Biochemist: How does a binder grip a helical surface that is greasy in the middle but charged along one edge? That is the problem this bacterial HEPN domain-containing protein poses. Oily side chains help in one spot and may be wasted a few ångströms away. Our binder is a nanobody, and both chains are numbered sequentially from their first residue, not by an antibody scheme.
Target, HEPN domain-containing protein: MIPLVELDKIARARLEDAETLFAAGRFDGATYVCGYAVEVALKARICRTLNWPEFPSTGVEFQAYRSFQTHELDVLLRLSGQEPRVKENHFTLWNAVANWKAESRYNVIGTAQPGNSGAMIQATEALLAVL
Starting nanobody: QVQLQESGGGLVQAGGSLRLSCAASGRTERILSTGWFRQAPGKEREFVAAISWIDGRTKYVDSVKGRFTISRDNSKNTVYLEMNSLKPEDTAVYYCGAGAVLYSGLSREGKYDYWGQGTQVTVSS

Predicted complex (target, then binder):
């Protein structure tokens, strides 16, 4: 189980990691890590919505919570209870991150370009402030 | 490497206007933002204005709001600071900084990795 306060710290740390990789010209890695900042922020929101002090982190802990064991951002957004608000009030921000998948770790090097990587990072910072 | 070149400083009377330019060259794909900072004699460098290269959002220090406008020309990798209604207290060396700076960090000097040499602005009363 991961405490809510640690989820908030991890989400911010992944965003800072993405910024650092971007500054070094490592756009594929920046985009990949940035998606995990969004995922962890959504898990923190789920905890807030459900009044959970912590989130499952191991296969055993997920056995009673299988729908929560996912990297799919759309699923996590729905489980967070924030989907209508985010898609209505922050649609452009969500669209900048919505296509991220954990499988992007296998993308051909050079797939992430500076423009789209930067746009995702900026959108993620804004999302973390409203999730 | 990124190189920044400021220009457009000079001497102007109070109430006058100047336009500063910050031209970026080199490996600019790593830049998310440009900020203007200024340093008066005997004072620490202070934030003036900044602009995001990605979404165009801007931030200003309160003392220049309504008088200064920051803008960017993407085709030339150049950021401008249009300064109107200048006051003697605006007298300083103006520096442009650039880096992978997110919106929440636009006013934070330590977030900027690259700096120009500075351009003097002197506002006489």
């Amino acid at each position: 189980m991961i405490p809510l306060v640690e989820l908030d710290k991890i989400a911010r740390a992944r965003l800072e990691d993405a910024e650092t990789l971007f500054a070094a010209g490592r756009f594929d890695g920046a985009t990949y890590v940035c998606g995990y900042a969004v995922e962890v922020a959504l898990k923190a929101r789920i905890c807030r919505t459900l009044n959970w002090p912590e989130f499952p982190s191991t296969g055993v802990e997920f056995q009673a919570y299988r729908s929560f064991q996912t990297h799919e951002l759309d699923v996590l957004l729905r489980l967070s209870g924030q989907e209508p608000r985010v898609k209505e009030n922050h649609f452009t921000l969500w669209n900048a991150v919505a296509n991220w998948k954990a499988e992007s770790r296998y993308n051909v090097i050079g797939t992430a370009q500076p423009g789209n990587s930067g746009a995702m990072i900026q959108a993620t910072e804004a999302l973390l402030a409203v999730l | 490497q990124v190189q920044l070149q400021e220009s457009g400083g000079g001497l102007v009377q109070a109430g006058g206007s100047l336009r500063l330019s910050c031209a970026a060259s080199g490996r600019t794909e790593r830049i998310l933002s440009t900020g203007w900072f200024r340093q008066a004699p005997g004072k620490e460098r202070e934030f003036v204005a900044a602009i995001s290269w990605i979404d165009g959002r801007t931030k200003y220090v309160d003392s220049v709001k309504g008088r200064f406008t920051i803008s960017r020309d993407n085709s030339k990798n150049t950021v401008y600071l249009e300064m109107n209604s200048l006051k003697p207290e605006d007298t300083a060396v103006y520096y442009c900084g650039a880096g992978a700076v997110l919106y929440s960090g636009l006013s934070r000097e330590g977030k900027y990795d690259y700096w120009g040499q500075g351009t003097q602005v002197t506002v006489s009363s």

Structural biologist: On the target, F22, A23, A24, F27, P114, G118 and A119 form the mostly nonpolar part. Nearby sit the acids E16, E19 and E125, with R12 among them, and Q122 offers a polar group. One caution: nobody has made or tested any of these nanobodies, so every structure and every binding effect we discuss is computed.

Biochemist: Start in CDR3 with V101→P. V101 only grazes the target's E19. Any predicted binding penalty from this replacement?

Structural biologist: None; it's a predicted bonus, a plain one, so P101 joins the baseline. P101 itself still only grazes E19. The gains are next door: L102 now makes a backbone H-bond to E19 and S104 an H-bond to R12, though L102 loses its packing on I121. Perhaps the rigid proline favors a loop shape that suits its neighbors.

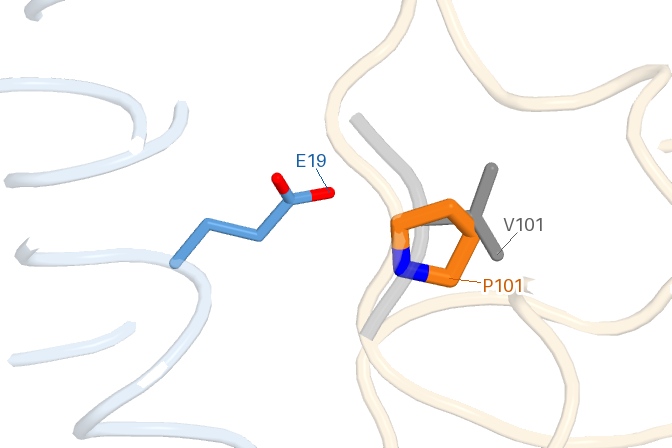
V101→P, with the old side chain in gray, the new one in orange and the target's E19 in blue. These views use one predicted model apiece and draw its polar contacts as dashes; only those that persist from model to model count as bonds in the text.

Biochemist: Next, a double variant: R30→W in CDR1 and D113→Y in CDR3. The R30 side chain H-bonds to the backbone of the target's A24 and packs on G25, while D113 lightly touches A23. Would the pair disrupt binding to the target?

Structural biologist: Yes, binding is predicted to be disrupted, plainly though not drastically. The baseline keeps R30 and D113. W30 packs on A24, G25 and F27, and Y113 packs on A23, so there is more aromatic contact, yet E29 loses F27. The lost R30 H-bond may be part of the cost, but the two replacements can't be separated.

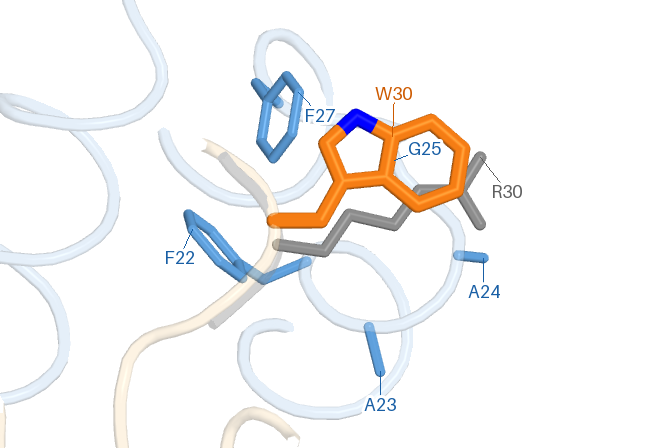
R30→W, shown with F22, A23, A24, G25 and F27 of the target.

Biochemist: Take R30 alone, then, as R30→N. The same A24 H-bond and G25 packing are at stake. Assume it were introduced: is binding predicted to drop?

Structural biologist: No, it's predicted to stay level, and the baseline doesn't change. The N30 side chain H-bonds to the backbone of A23 and packs on F27. A shorter polar side chain that still finds a backbone partner may be an adequate substitute.

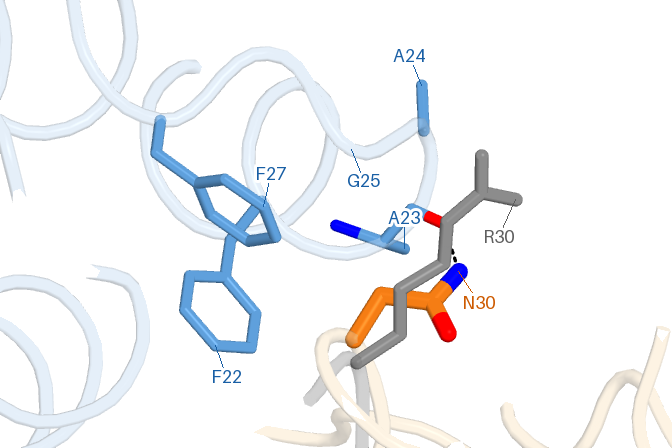
R30→N, shown with F22, A23, A24, G25 and F27 of the target.

Biochemist: Now R30→L together with L102→R. R30 has the contacts we just covered. L102, in CDR3, packs on the target's L15, E19 and E125 and makes a backbone H-bond to E19. Which direction does predicted binding take?

Structural biologist: Downward, and by a large margin. The baseline keeps both original residues. The model can't place this variant reliably, so there are no new contacts to trust. One inference is that a charged R102 is a poor replacement for an oily side chain against L15, despite the acids nearby. R30→L may contribute too.

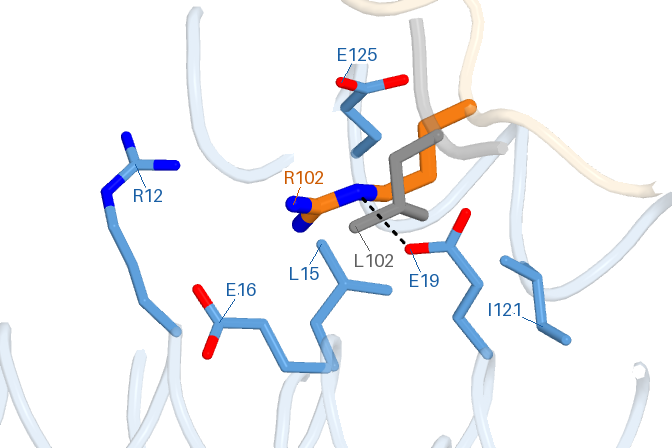
L102→R, shown with R12, L15, E16, E19, I121 and E125 of the target.

Biochemist: Another pair: S33→D in CDR1 and P101→E in CDR3. S33 brushes the target's Q122, and P101 brushes E19. Claim: this variant is predicted to bind better than the baseline. Agree or disagree?

Structural biologist: Disagree; it's predicted to bind far worse, and S33 and P101 stay. Again there is no dependable placement for either new side chain. An acid at 101 would probably meet repulsion from E19, but D33 arrives at the same time, so the blame can't be assigned.

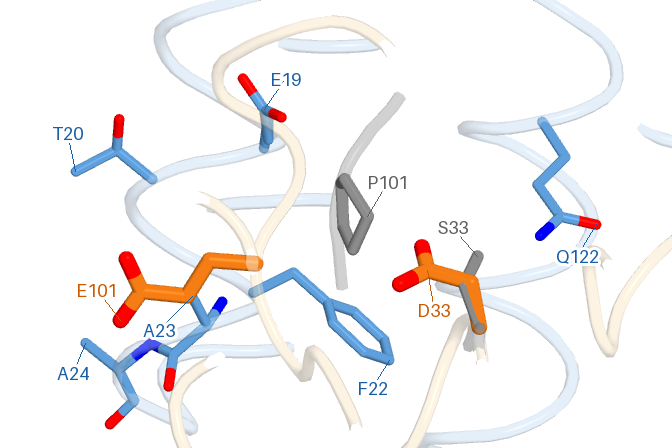
S33→D and P101→E, with the variant laid onto the earlier design's pose, near E19, T20, F22, A23, A24 and Q122 of the target.

Biochemist: Over to CDR2, with I54→L. I54 packs on the target's G118 and A119. Which way does predicted affinity move?

Structural biologist: Nowhere; it stays put, and I54 remains in the baseline. L54 packs on G118 and A119 and also reaches Q122. The two side chains are equally oily and about the same size, which fits a level result.

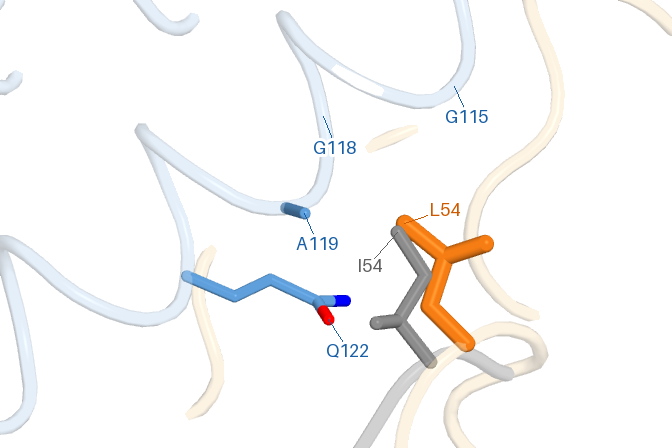
I54→L, shown with G115, G118, A119 and Q122 of the target.

Biochemist: Same position, with a neighbor: I54→Y plus D55→T. I54 still rests on G118 and A119, and D55 lightly touches Q122. Any predicted penalty from the pair?

Structural biologist: None; it's a predicted bonus, again a plain one. Both replacements enter the baseline. Y54 packs on G115, G118, A119 and Q122, and both Y54 and T55 make backbone H-bonds to Q122. T55 packs on Q122 as well, while A100 gives up F22. A broad aromatic ring over small residues plausibly helps, but T55 may share the credit.

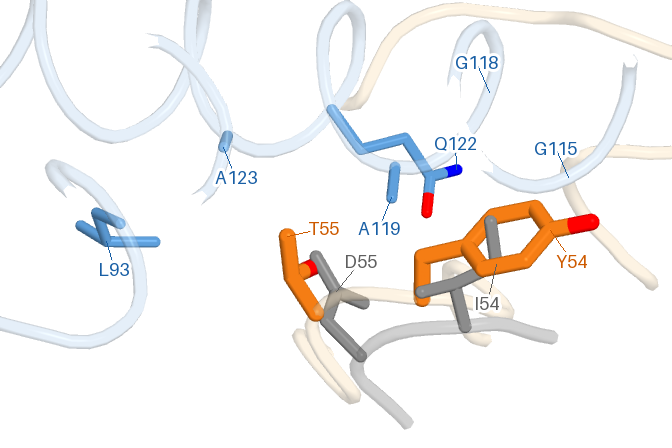
I54→Y and D55→T, shown with L93, G115, G118, A119, Q122 and A123 of the target.

Biochemist: Back to CDR1 for R30→E with L32→I. In the present baseline, R30 packs on the target's A24 and G25. L32 packs on F22, G118 and Q122 and makes a backbone H-bond to Q122. Would this pair disrupt binding?

Structural biologist: Yes, a plain disruption is predicted, so R30 and L32 stay. I32 keeps every contact L32 had, and A100 picks up F22. E30, though, makes only slight contact with F22, A23, G25 and F27. That points toward the acid, which gains little from nonpolar neighbors, but the pairing leaves room for doubt.

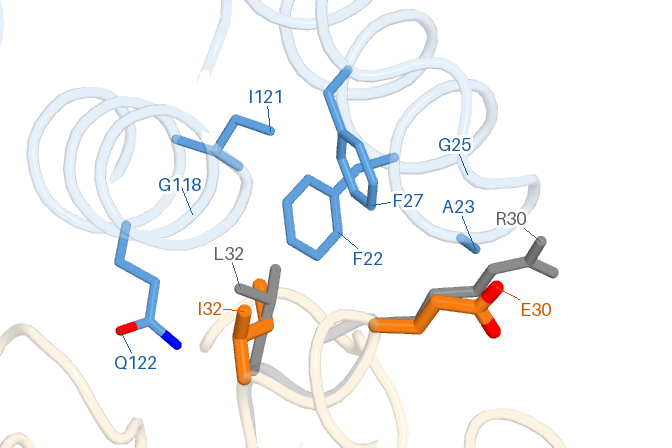
R30→E and L32→I, shown with F22, A23, G25, F27, G118, I121 and Q122 of the target.

Biochemist: In CDR3, L102→D and S104→P together. L102 packs on L15, E19 and E125 and has its backbone H-bond to E19. S104 H-bonds to R12 and E125 through its side chain, and to E125 through its backbone. Assume both were introduced: is binding predicted to drop?

Structural biologist: Yes, predicted to drop a long way. The baseline keeps L102 and S104. D102 sits close to E19 and E125, acid facing acid, and P104 merely grazes E125, with all the S104 H-bonds gone. The salt bridge from the binder's K111 to E19 disappears, as does A100's packing on A23. Charge repulsion is a likely contributor, but the two replacements remain entangled.

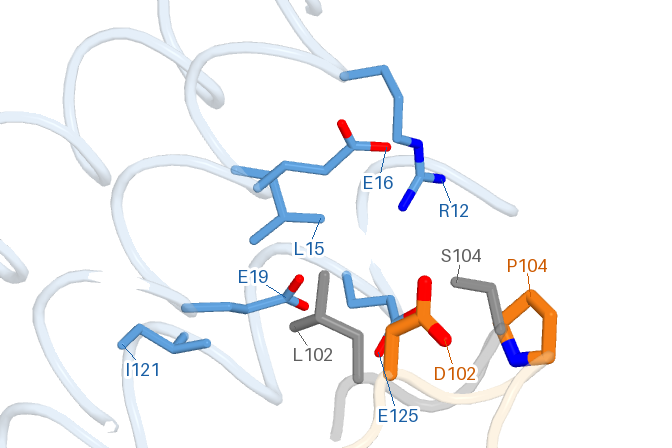
L102→D and S104→P, shown with R12, L15, E16, E19, I121 and E125 of the target.

Biochemist: Y54→E, on its own. Y54 covers the target's G115, G118, A119 and Q122 and has a backbone H-bond to Q122. What is the direction of any predicted change?

Structural biologist: Downward: binding is predicted to deteriorate plainly, and Y54 stays. E54 keeps the backbone H-bond and packs on A119 and Q122 but loses G115 and G118; A100 gains F22. A charged side chain probably covers this small, nonpolar surface less well than a ring.

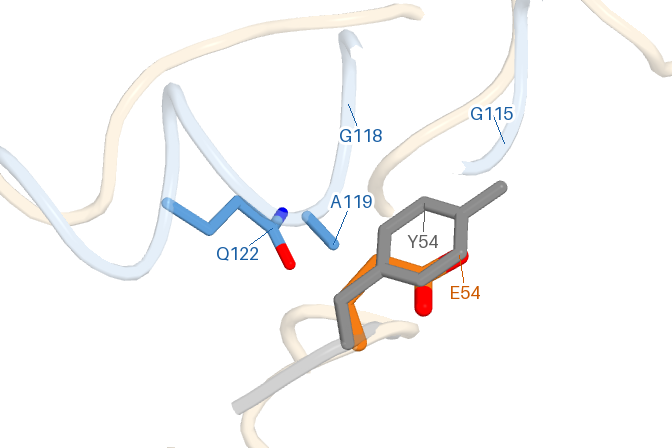
Y54→E, shown with G115, G118, A119 and Q122 of the target.

Biochemist: S104→K next. S104 has those H-bonds to R12 and E125. Claim: this variant is predicted to bind better than the baseline. Agree or disagree?

Structural biologist: Disagree; it's predicted to be about equal, and S104 stays. K104 lies near R12, positive beside positive, and the side-chain H-bonds are gone. The backbone H-bond to E125 survives, which may be why the loss doesn't show.

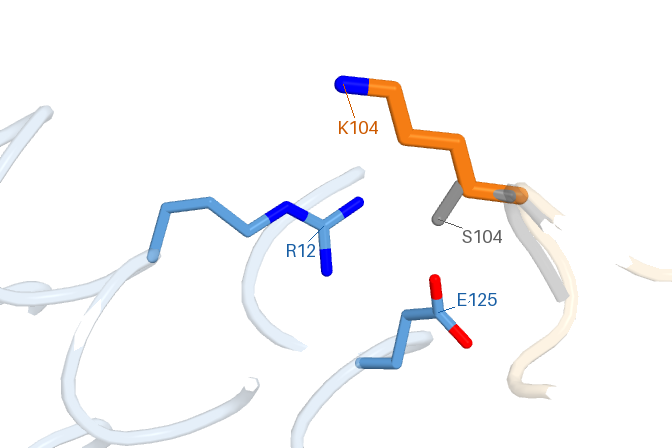
S104→K, shown with R12 and E125 of the target.

Biochemist: And E29→M in CDR1? E29 packs on the target's F27 and P114. Which direction does predicted affinity move?

Structural biologist: Nowhere; it holds steady, and the baseline keeps E29. M29 packs on the same two residues. Against such nonpolar partners, the negative charge of E29 seems to matter little.

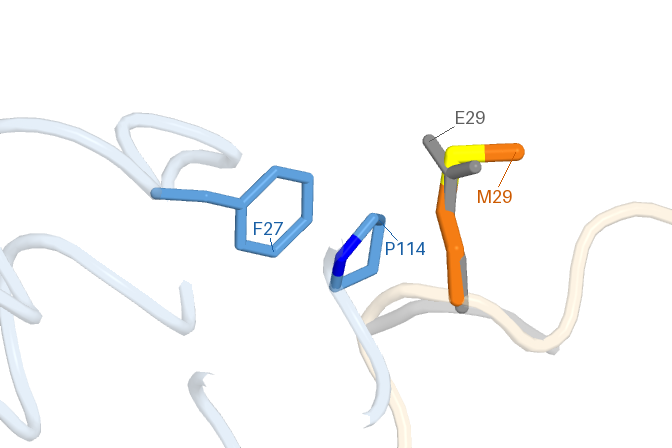
E29→M, shown with F27 and P114 of the target.

Biochemist: S104 again, this time S104→T, with the same H-bonds to R12 and E125 in play. Any predicted penalty?

Structural biologist: None, and no bonus either, so S104 stays. T104 keeps both its side-chain and backbone H-bonds to E125 but loses the one to R12. Threonine carries the same hydroxyl group as serine, so a close match is unsurprising.

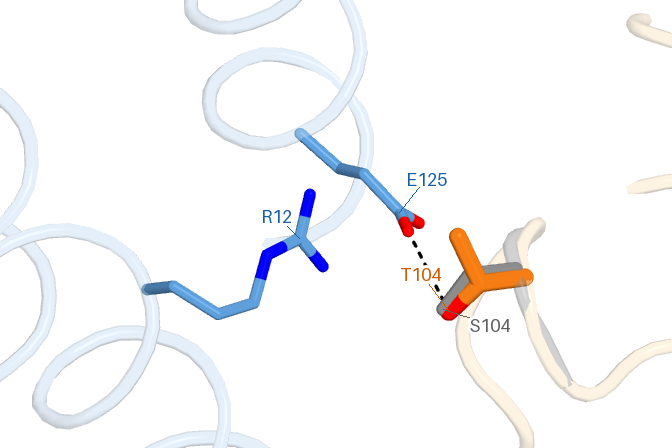
S104→T, shown with R12 and E125 of the target.

Biochemist: Two in CDR2: S52→D and R57→T. S52 brushes the target's Q122, and R57 packs on A126. Would they disrupt binding?

Structural biologist: Yes, plainly, by prediction, and the baseline keeps S52 and R57. D52 actually packs on Q122, but T57 has no steady contact with the target, perhaps because it is too short to reach A126. The K111 salt bridge to E19 also vanishes, which these contacts don't explain. Neither replacement can be blamed alone.

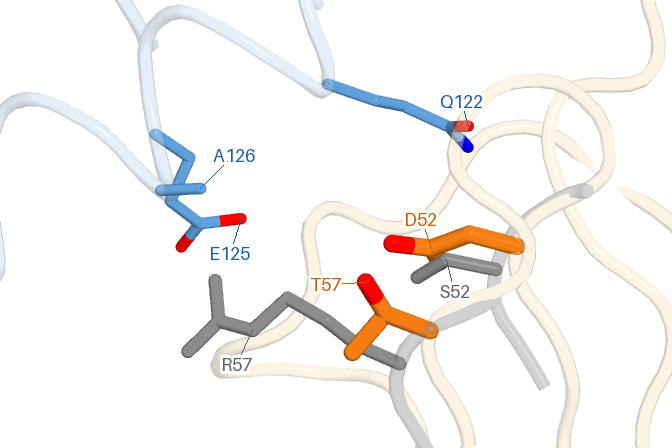
S52→D and R57→T, shown with Q122, E125 and A126 of the target.

Biochemist: Y54→F removes just the hydroxyl from a residue that covers G115, G118, A119 and Q122. Assume it were introduced: is binding predicted to drop?

Structural biologist: No, predicted to stay level, with Y54 retained. F54 keeps the backbone H-bond to Q122 and packs on A119 and Q122, but trades G115 and G118 for T92 and A96. A100 swaps A23 for F22. The aromatic ring seems to matter more than the hydroxyl.

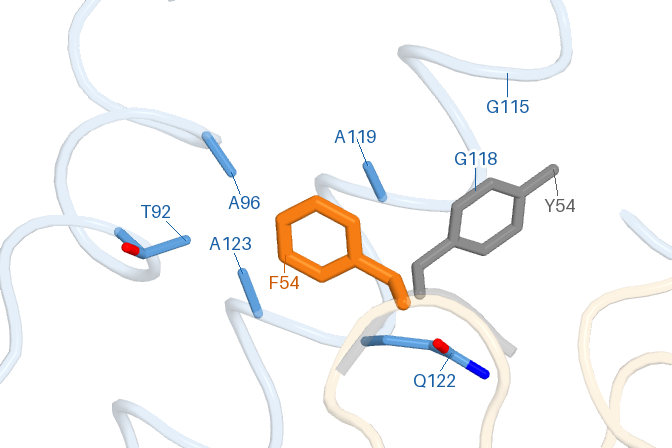
Y54→F, shown with T92, A96, G115, G118, A119, Q122 and A123 of the target.

Biochemist: L32→W, then. L32 packs on F22, G118 and Q122 and makes its backbone H-bond to Q122. What direction does predicted binding take?

Structural biologist: Downward, and steeply, so L32 stays. W32 keeps all of those contacts, but its neighbors suffer: E29 loses F27, R30 loses G25, and Y54 moves off G115 to T92 and A96. The larger ring may simply crowd them.

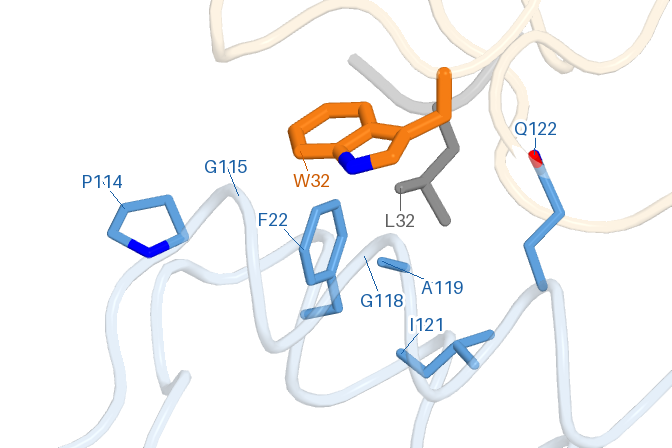
L32→W, shown with F22, P114, G115, G118, A119, I121 and Q122 of the target.

Biochemist: So which design stands at the end?

Structural biologist: The baseline carrying V101→P, I54→Y and D55→T. It is predicted to bind far better than the starting nanobody, and its modelled interface is a confident one.
Final nanobody: QVQLQESGGGLVQAGGSLRLSCAASGRTERILSTGWFRQAPGKEREFVAAISWYTGRTKYVDSVKGRFTISRDNSKNTVYLEMNSLKPEDTAVYYCGAGAPLYSGLSREGKYDYWGQGTQVTVSS

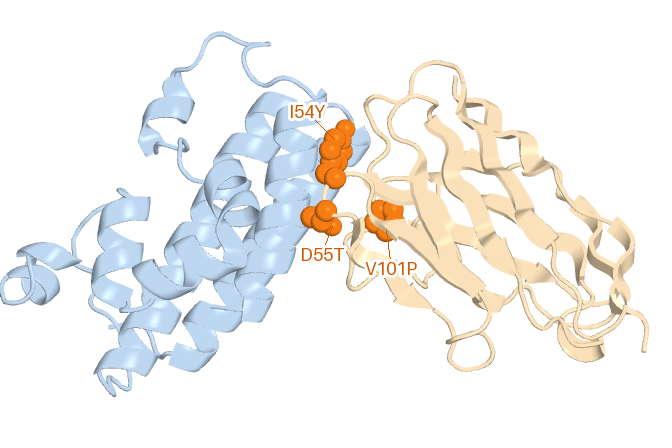
The whole final complex, with the target in pale blue, the binder in pale orange and the side chains that differ from the start as orange spheres.

Biochemist: What does this target want from a binder?

Structural biologist: The predictions favor an aromatic side chain at 54, over G118, A119 and Q122. Tyrosine and phenylalanine come out level there, and glutamate does worse. Next to it, T55 arrived only alongside Y54, so its own share is unknown. At 32, leucine fits and tryptophan looks too big; isoleucine keeps the contacts but was only seen beside E30.

Biochemist: And the charged edge?

Structural biologist: Keep leucine at 102, between L15 and the acids E19 and E125. Both variants with a charge there fall far, though each carries a second replacement. Proline suits 101, and acids facing E19 look risky. K111 is worth protecting for its salt bridge to E19. Position 104 tolerates serine, threonine or lysine, all of which keep the backbone H-bond to E125; proline, seen only with D102, loses it.

Biochemist: Where is there freedom?

Structural biologist: At 29, where glutamate and methionine are level, and at 30, where arginine and asparagine are. Tryptophan, leucine and glutamate at 30 all appear in weaker variants, but never alone. I'd also leave S52 and R57 in place, since changing both together is predicted to cost binding.